Residue replacements in a minibinder against a Pseudomonas DUF2750 domain-containing protein

Target, the DUF2750 domain-containing protein from Pseudomonas: MSRDDRLDYFLHKVSDFEEVWGLHDNGWATSGFADGEAVPFWPEAALAMSCATAEWSGYEARSIPLGDFLVKWLPGMQADRRVCQVFPVPQCQGLVMTADDLARALWQVMD

Starting binder: MKKRKFTKRQLLITRIVMKYLGIPLTDETIERVITEESPEAILKLFEKLVKYGLLYGDDYGEIR

The two are predicted to dock like this:
Amino acid sequence: MSRDDRLDYFLHKVSDFEEVWGLHDNGWATSGFADGEAVPFWPEAALAMSCATAEWSGYEARSIPLGDFLVKWLPGMQADRRVCQVFPVPQCQGLVMTADDLARALWQVMD
Amino acid sequence: MKKRKFTKRQLLITRIVMKYLGIPLTDETIERVITEESPEAILKLFEKLVKYGLLYGDDYGEIR
Repeated sequence: MSRDDRLDYFLHKVSDFEEVWGLHDNGWATSGFADGEAVPFWPEAALAMSCATAEWSGYEARSIPLGDFLVKWLPGMQADRRVCQVFPVPQCQGLVMTADDLARALWQVMD
Repeated sequence: MKKRKFTKRQLLITRIVMKYLGIPLTDETIERVITEESPEAILKLFEKLVKYGLLYGDDYGEIR
């Protein structure tokens, strides 16, 4: 799956199931991006767990309700200038998006 | 009884607003709200709640 295919899958899966998955171990996982941080998100727990290796070894998949994601997470991340990494896989980084752009895409797919 | 079709977006916004107002989220309460209120009225309330920072007092999750 290309990054664009993974973004499309993420948007529709998350809108249908109303859950977003991250990796958590005494805090939510991040990775470096340019001069800041990217927070990775997955459409399913198993897909998040497939990336719980190397620097993220020992993390567990944890869900975020879509409502909280949209009204707390993305606005807070935008204010903190943290970007989203959408649907990484072990072989390929996810699509990097601003929190505002991800929010816009999610709201649009639910119309 | 006039019933409008709510989009998925409008239904999510409705549940967010109901949670803020302390209205339990059951099939009965959701059906009552969408029957009695317009999507436009609910959106206006939602936008005010966002504008005045009233939806949630907590920060998003702690980043490690």

All structures and changes in binding described here were computed, not measured.

The first mutant of the starting binder, which served as the initial reference, was I16->F + L55->N. In binder helix 1, I16 had rested on target G67 and V71, and in helix 3, L55 had also touched V71. Predicted binding was reduced. F16 kept the same partners, but N55 only grazed target K72 and binder Y56 left V71. Thinner nonpolar cover of V71 or a poor fit of the ring may have been responsible.

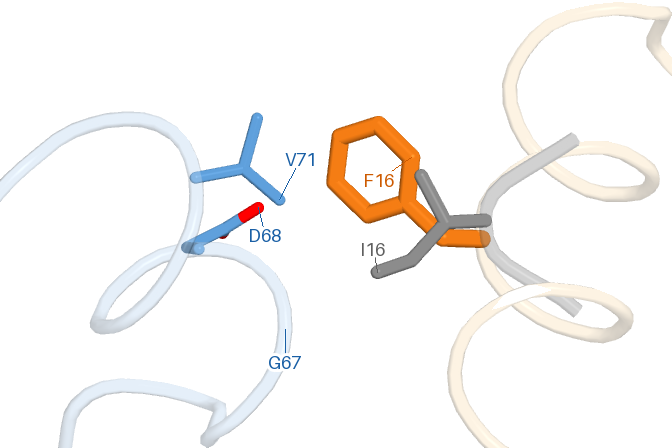
I16->F near target G67, D68 and V71, with the old side chain gray, the new one orange and target residues blue. Only one of the repeated predictions is pictured each time, with dashes for its possible hydrogen bonds; the description keeps to bonds found in a majority of the models.

L55->A shortened the same leucine, which lay against target V71. It left predicted binding essentially unchanged. A55 made no lasting contact, but binder L54 moved onto V71 and probably compensated.

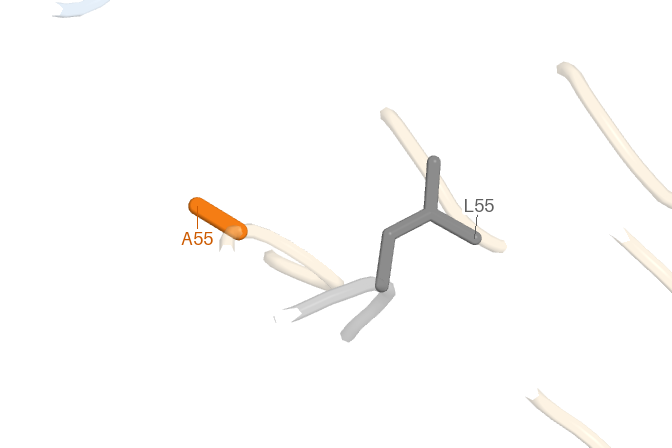
L55->A, with the old binder laid onto the new pose and no target residue close enough to draw.

F46->L replaced a helix 3 ring that touched target V71 and W107. Predicted binding was about the same. L46 retained W107 while binder V50 picked up V71 and P75, suggesting that a smaller nonpolar side chain could serve here.

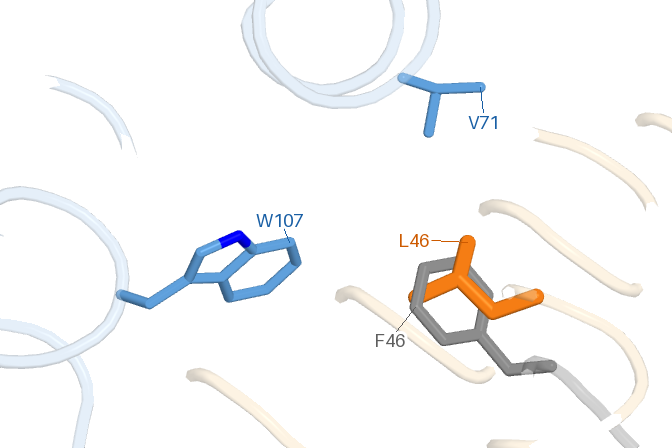
F46->L beside target V71 and W107.

R9->F altered a helix 1 arginine that lay against target W107 and M110, shared a backbone hydrogen bond with M110 and formed a salt bridge with D111. Predicted binding was greatly reduced, and no reliable pose emerged. The ring could not pair with D111, a likely cause.

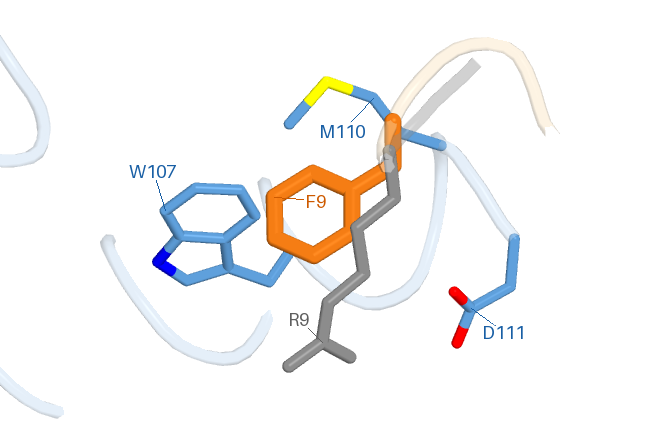
R9->F laid onto the earlier pose, with target W107, M110 and D111.

R9->Y put a different ring in place of the arginine that engaged target W107, M110 and D111. Predicted binding was again sharply reduced, with no dependable pose. A hydroxyl apparently could not substitute for the positive charge.

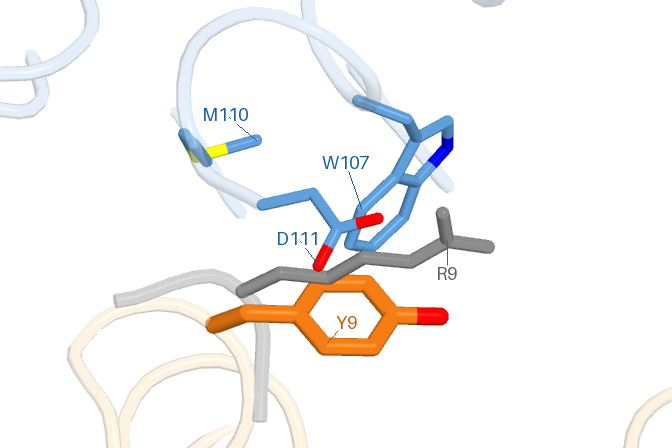
R9->Y with target W107, M110 and D111.

F46->K + Y52->F changed two helix 3 residues, of which F46 had covered target V71 and W107 and Y52 had no steady contact. The pair reduced predicted binding. K46 hardly reached W107, and F52 stayed off the target. Since leucine had been tolerated at position 46, a charge on this hydrophobic patch was the likelier cause.

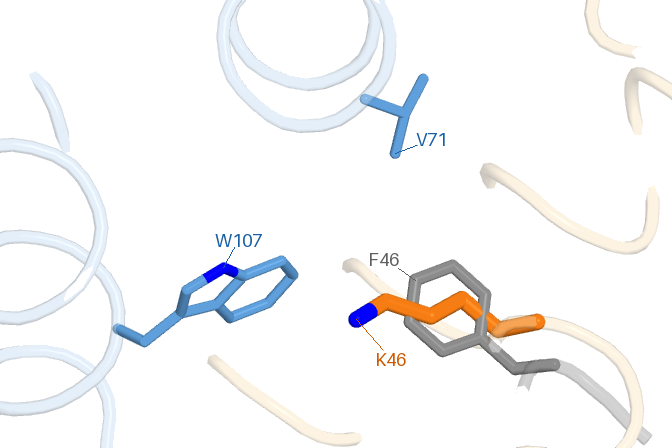
F46->K near target V71 and W107.

In K19->L + R64->K, helix 1 residue K19 had only brushed target D68. The binder's terminal R64 had a salt bridge to target D25, lay along G27 and Y59, and hydrogen bonded to Y59 and the backbones of D25 and W28. Predicted binding was effectively unchanged. L19 made no steady contact, while K64 gave up only the hydrogen bond to Y59, so the retained charge probably sufficed.

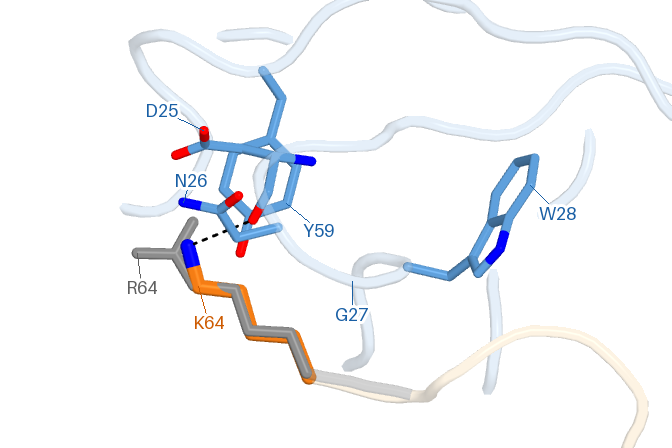
R64->K with target D25, G27, W28 and Y59.

R15->D + E62->K reversed two charges. R15 in helix 1 had paired with target E18, and E62 in the binder's C-terminal loop had a backbone hydrogen bond with target W28. Predicted binding was strongly reduced, and the binder could not be placed reliably. Repulsion between D15 and target E18 was plausible, although K62 may have contributed.

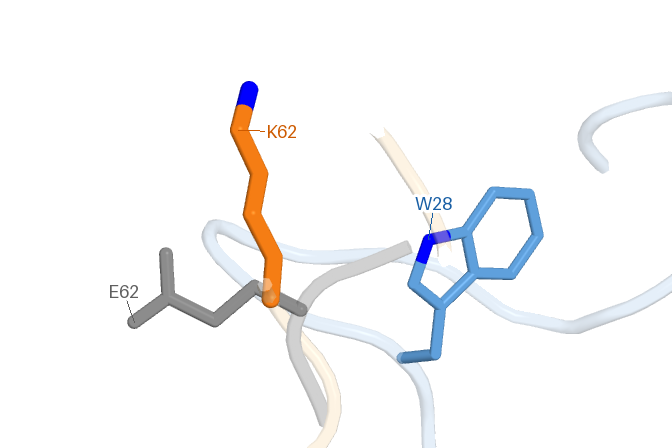
E62->K beside target W28.

G53->L added a side chain at a helix 3 position with no steady target contact. Predicted binding was greatly improved, and this mutant became the reference. L53 settled on target V71, while binder Y20 gained a hydrogen bond to target D68 and contact with V71 and K72. Leucine probably filled out the hydrophobic cluster around V71 and may have steadied the helix better than glycine.

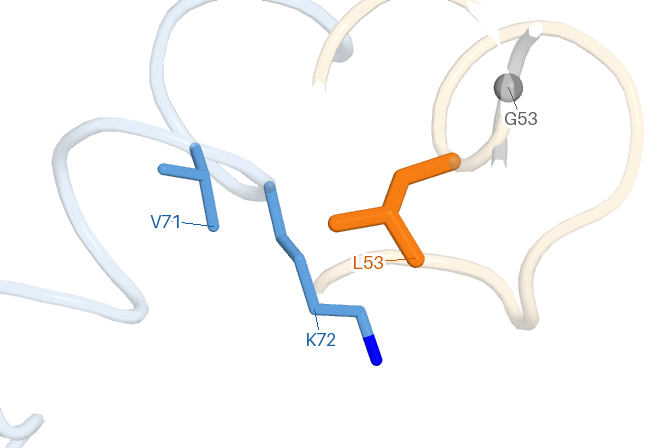
G53->L near target V71 and K72, with the old binder laid onto the new pose.

R9->M + D58->E came next. In this reference, R9 held target W107 and D111, and loop residue D58 barely reached target K72. The outcome was a large reduction in predicted binding. M9 kept W107 but lost D111, while E58 formed a salt bridge with target R62 and hydrogen bonds involving backbone with D68 and W73. The result fitted a need for charge at position 9, though the repositioned loop could also have mattered.

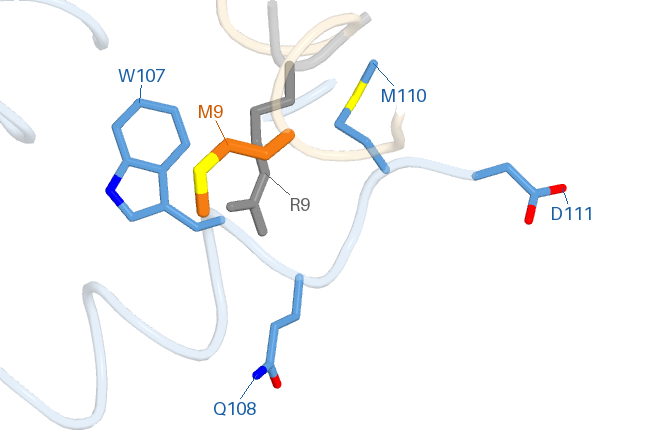
R9->M with target W107, M110 and D111.

I63->L exchanged a loop residue that touched target T30 and R82 for its isomer. Predicted binding was little changed. L63 kept both partners and reached target V39, so the site appeared to accept either shape.

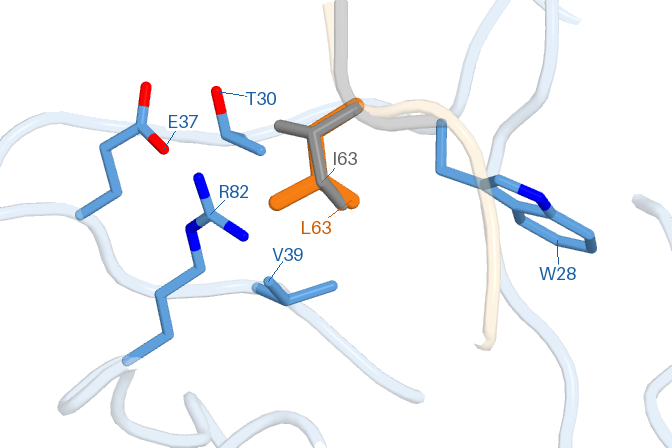
I63->L with target T30, V39 and R82.

K2->S + D59->T involved two binder loop residues: K2 had no steady contact, and D59 skimmed target K72. Predicted binding was improved, and both replacements entered the reference. S2 remained off the target, whereas T59 lay on target G76. Binder D58 gained a salt bridge with K72, L49 reached V71 and Y60 leaned on R82. A better seated C-terminal loop was a reasonable explanation, but neither replacement was tested alone.

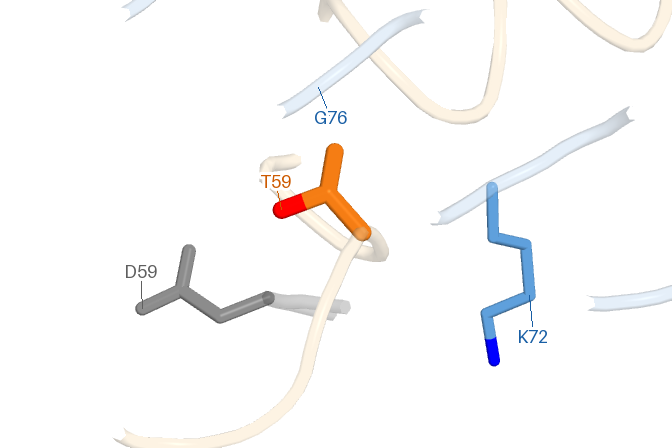
D59->T near target K72 and G76.

K3->L + I63->L combined an N-terminal loop residue lacking steady contact with the isoleucine that now touched only target R82. Predicted binding was roughly unchanged. L3 stayed off the target, and L63 again reached T30, V39 and R82. Binder L49 lost V71 and R64 lost its hydrogen bond to target Y59, perhaps offsetting the gains.

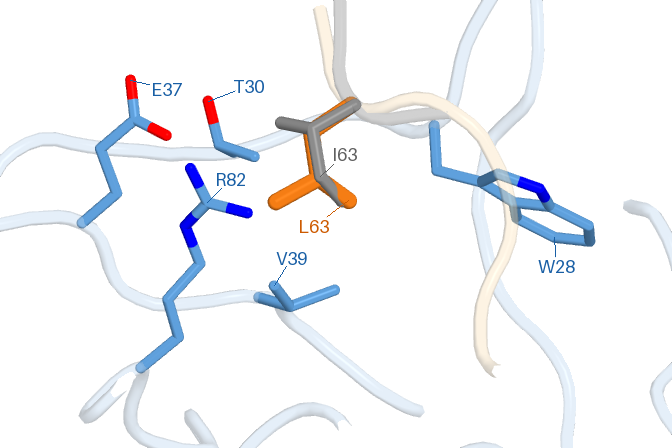
I63->L beside target T30, V39 and R82.

L54->M replaced a helix 3 leucine resting on target P75. This reduced predicted binding. M54 still touched P75, but binder L49 left V71, V50 left P75 and D58 lost its salt bridge with K72. The longer, more flexible side chain may have unsettled its neighbors.

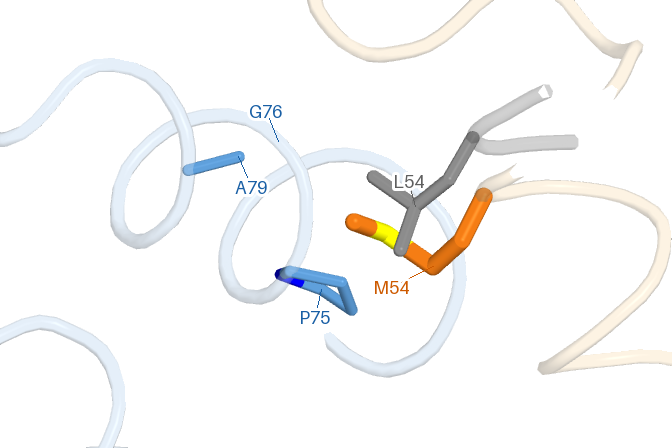
L54->M with target P75, G76 and A79.

L21->Y + L43->E + K51->E + Y56->N changed one position in helix 1 and three in helix 3, none in steady contact with the target. Predicted binding was improved, and all four were carried into the reference. The new residues also stayed off the target, and binder L12 lost W107, so the contacts did not explain the gain.

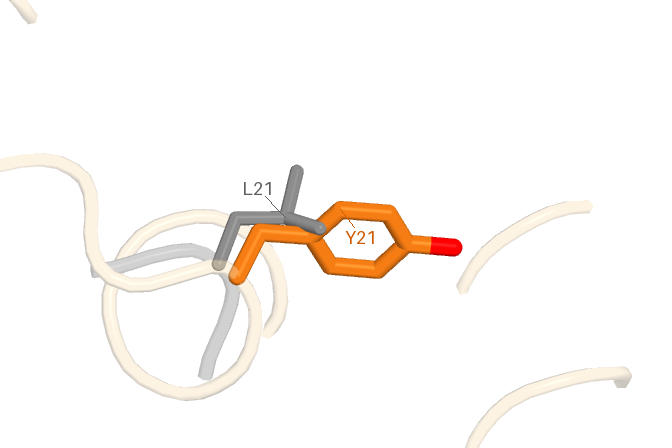
L21->Y, with no target residue close enough to draw.

R9->I + Y60->R altered the arginine on target W107, M110 and D111 together with a loop tyrosine. Y60 had nestled among target W73, G76, M77, D80 and R82, hydrogen bonding to the last two. Predicted binding was drastically reduced, leaving no trustworthy pose. Losing the D111 salt bridge might have been enough, and R60 may also have been repelled by target R82.

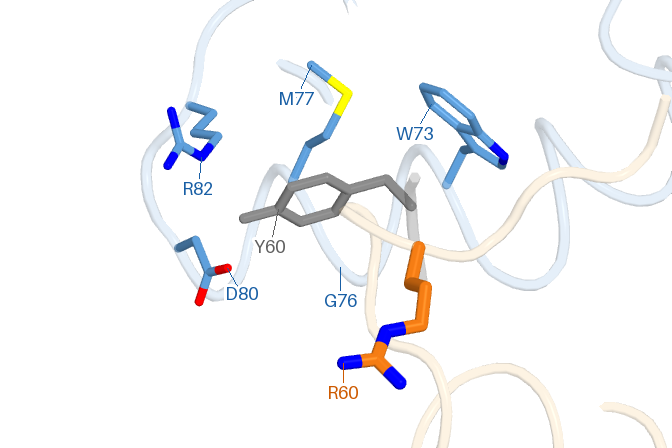
Y60->R laid onto the earlier pose, with target W73, G76, M77, D80 and R82.

Y60->F + I63->L removed the hydroxyl from the tyrosine bonded to target D80 and R82 and changed the isoleucine lying on R82. Predicted binding was much reduced. F60 retained only W73 and M77, and L63 shifted to W73. Because I63->L had been neutral in earlier references, the missing hydroxyl was the probable cause.

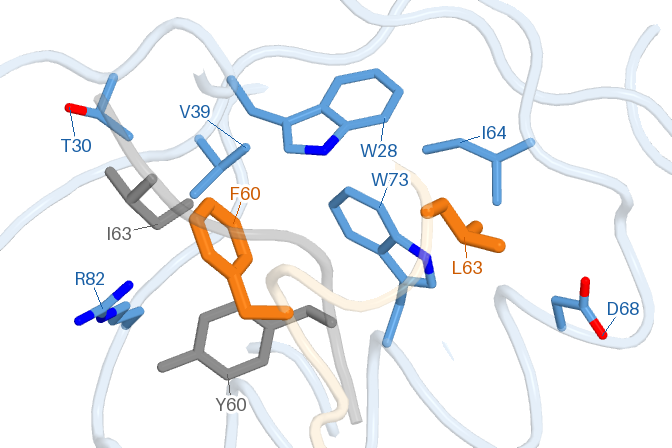
Y60->F + I63->L with target W28, W73 and R82.

In M18->L + T59->D, M18 of helix 1 had no steady contact and T59 had touched target G76. Predicted binding was reduced. Neither new residue held the target, binder D58 lost K72 and Y60 no longer leaned on R82. This reversed several gains seen when T59 was introduced, suggesting that threonine helped seat the loop, although L18 could not be excluded.

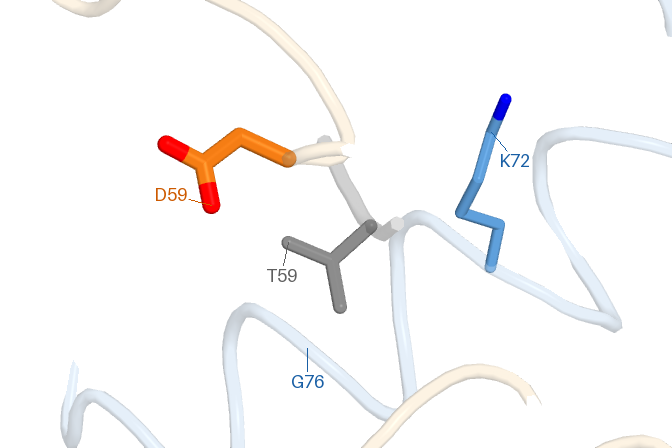
T59->D near target K72 and G76.

I63->K + R64->F changed the binder's terminal pair, where I63 had touched target R82 and R64 had engaged D25, G27, W28 and Y59. A large reduction in predicted binding followed. K63 only grazed G27 and W28, while F64 moved onto W28, T30, V39 and R82. The D25 salt bridge and the backbone bonds to W28 disappeared, so the tail had probably lost its register.

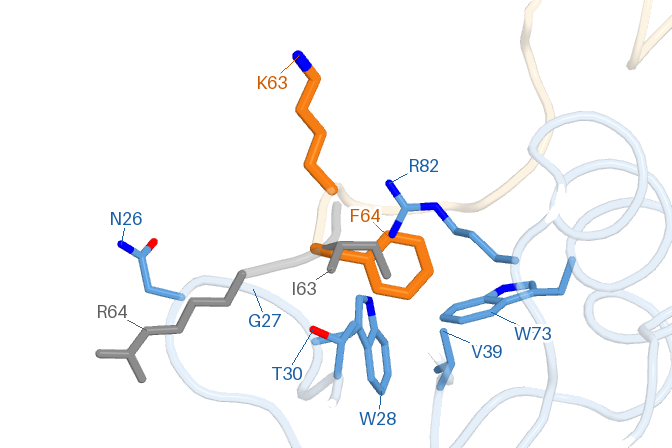
I63->K + R64->F with target G27, W28, T30, V39 and R82.

The best design carried K2->S + L21->Y + L43->E + K51->E + G53->L + Y56->N + D59->T. Its interface was modelled with confidence, and its predicted binding was greatly improved over the start.

Final binder: MSKRKFTKRQLLITRIVMKYYGIPLTDETIERVITEESPEAIEKLFEKLVEYLLLNGDTYGEIR

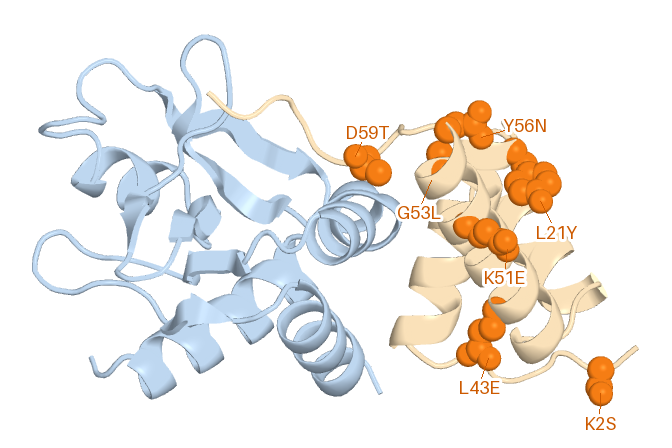
The final complex, with the target pale blue, the binder pale orange and side chains that differ from the start as orange spheres.

Overall, the predictions favored hydrophobic cover of target V71, P75 and W107, supplied by binder I13, I16, Y20, F46, L49, V50, L53 and L54. Leucine at position 53 gave the clearest single gain, and leucine was preferred to methionine at 54. Around this patch they favored arginine at binder position 9 for target D111 and, less certainly, a positive residue at 15 for target E18. In the binder's tail they favored threonine at 59, tyrosine at 60 for target D80 and R82, isoleucine or leucine at 63, and arginine or lysine at 64 for target D25. They argued against uncharged residues at 9 and, from paired replacements, against lysine at 46, loss of the Y60 hydroxyl, charge reversals at 15 and 62, and a lysine and phenylalanine ending the chain.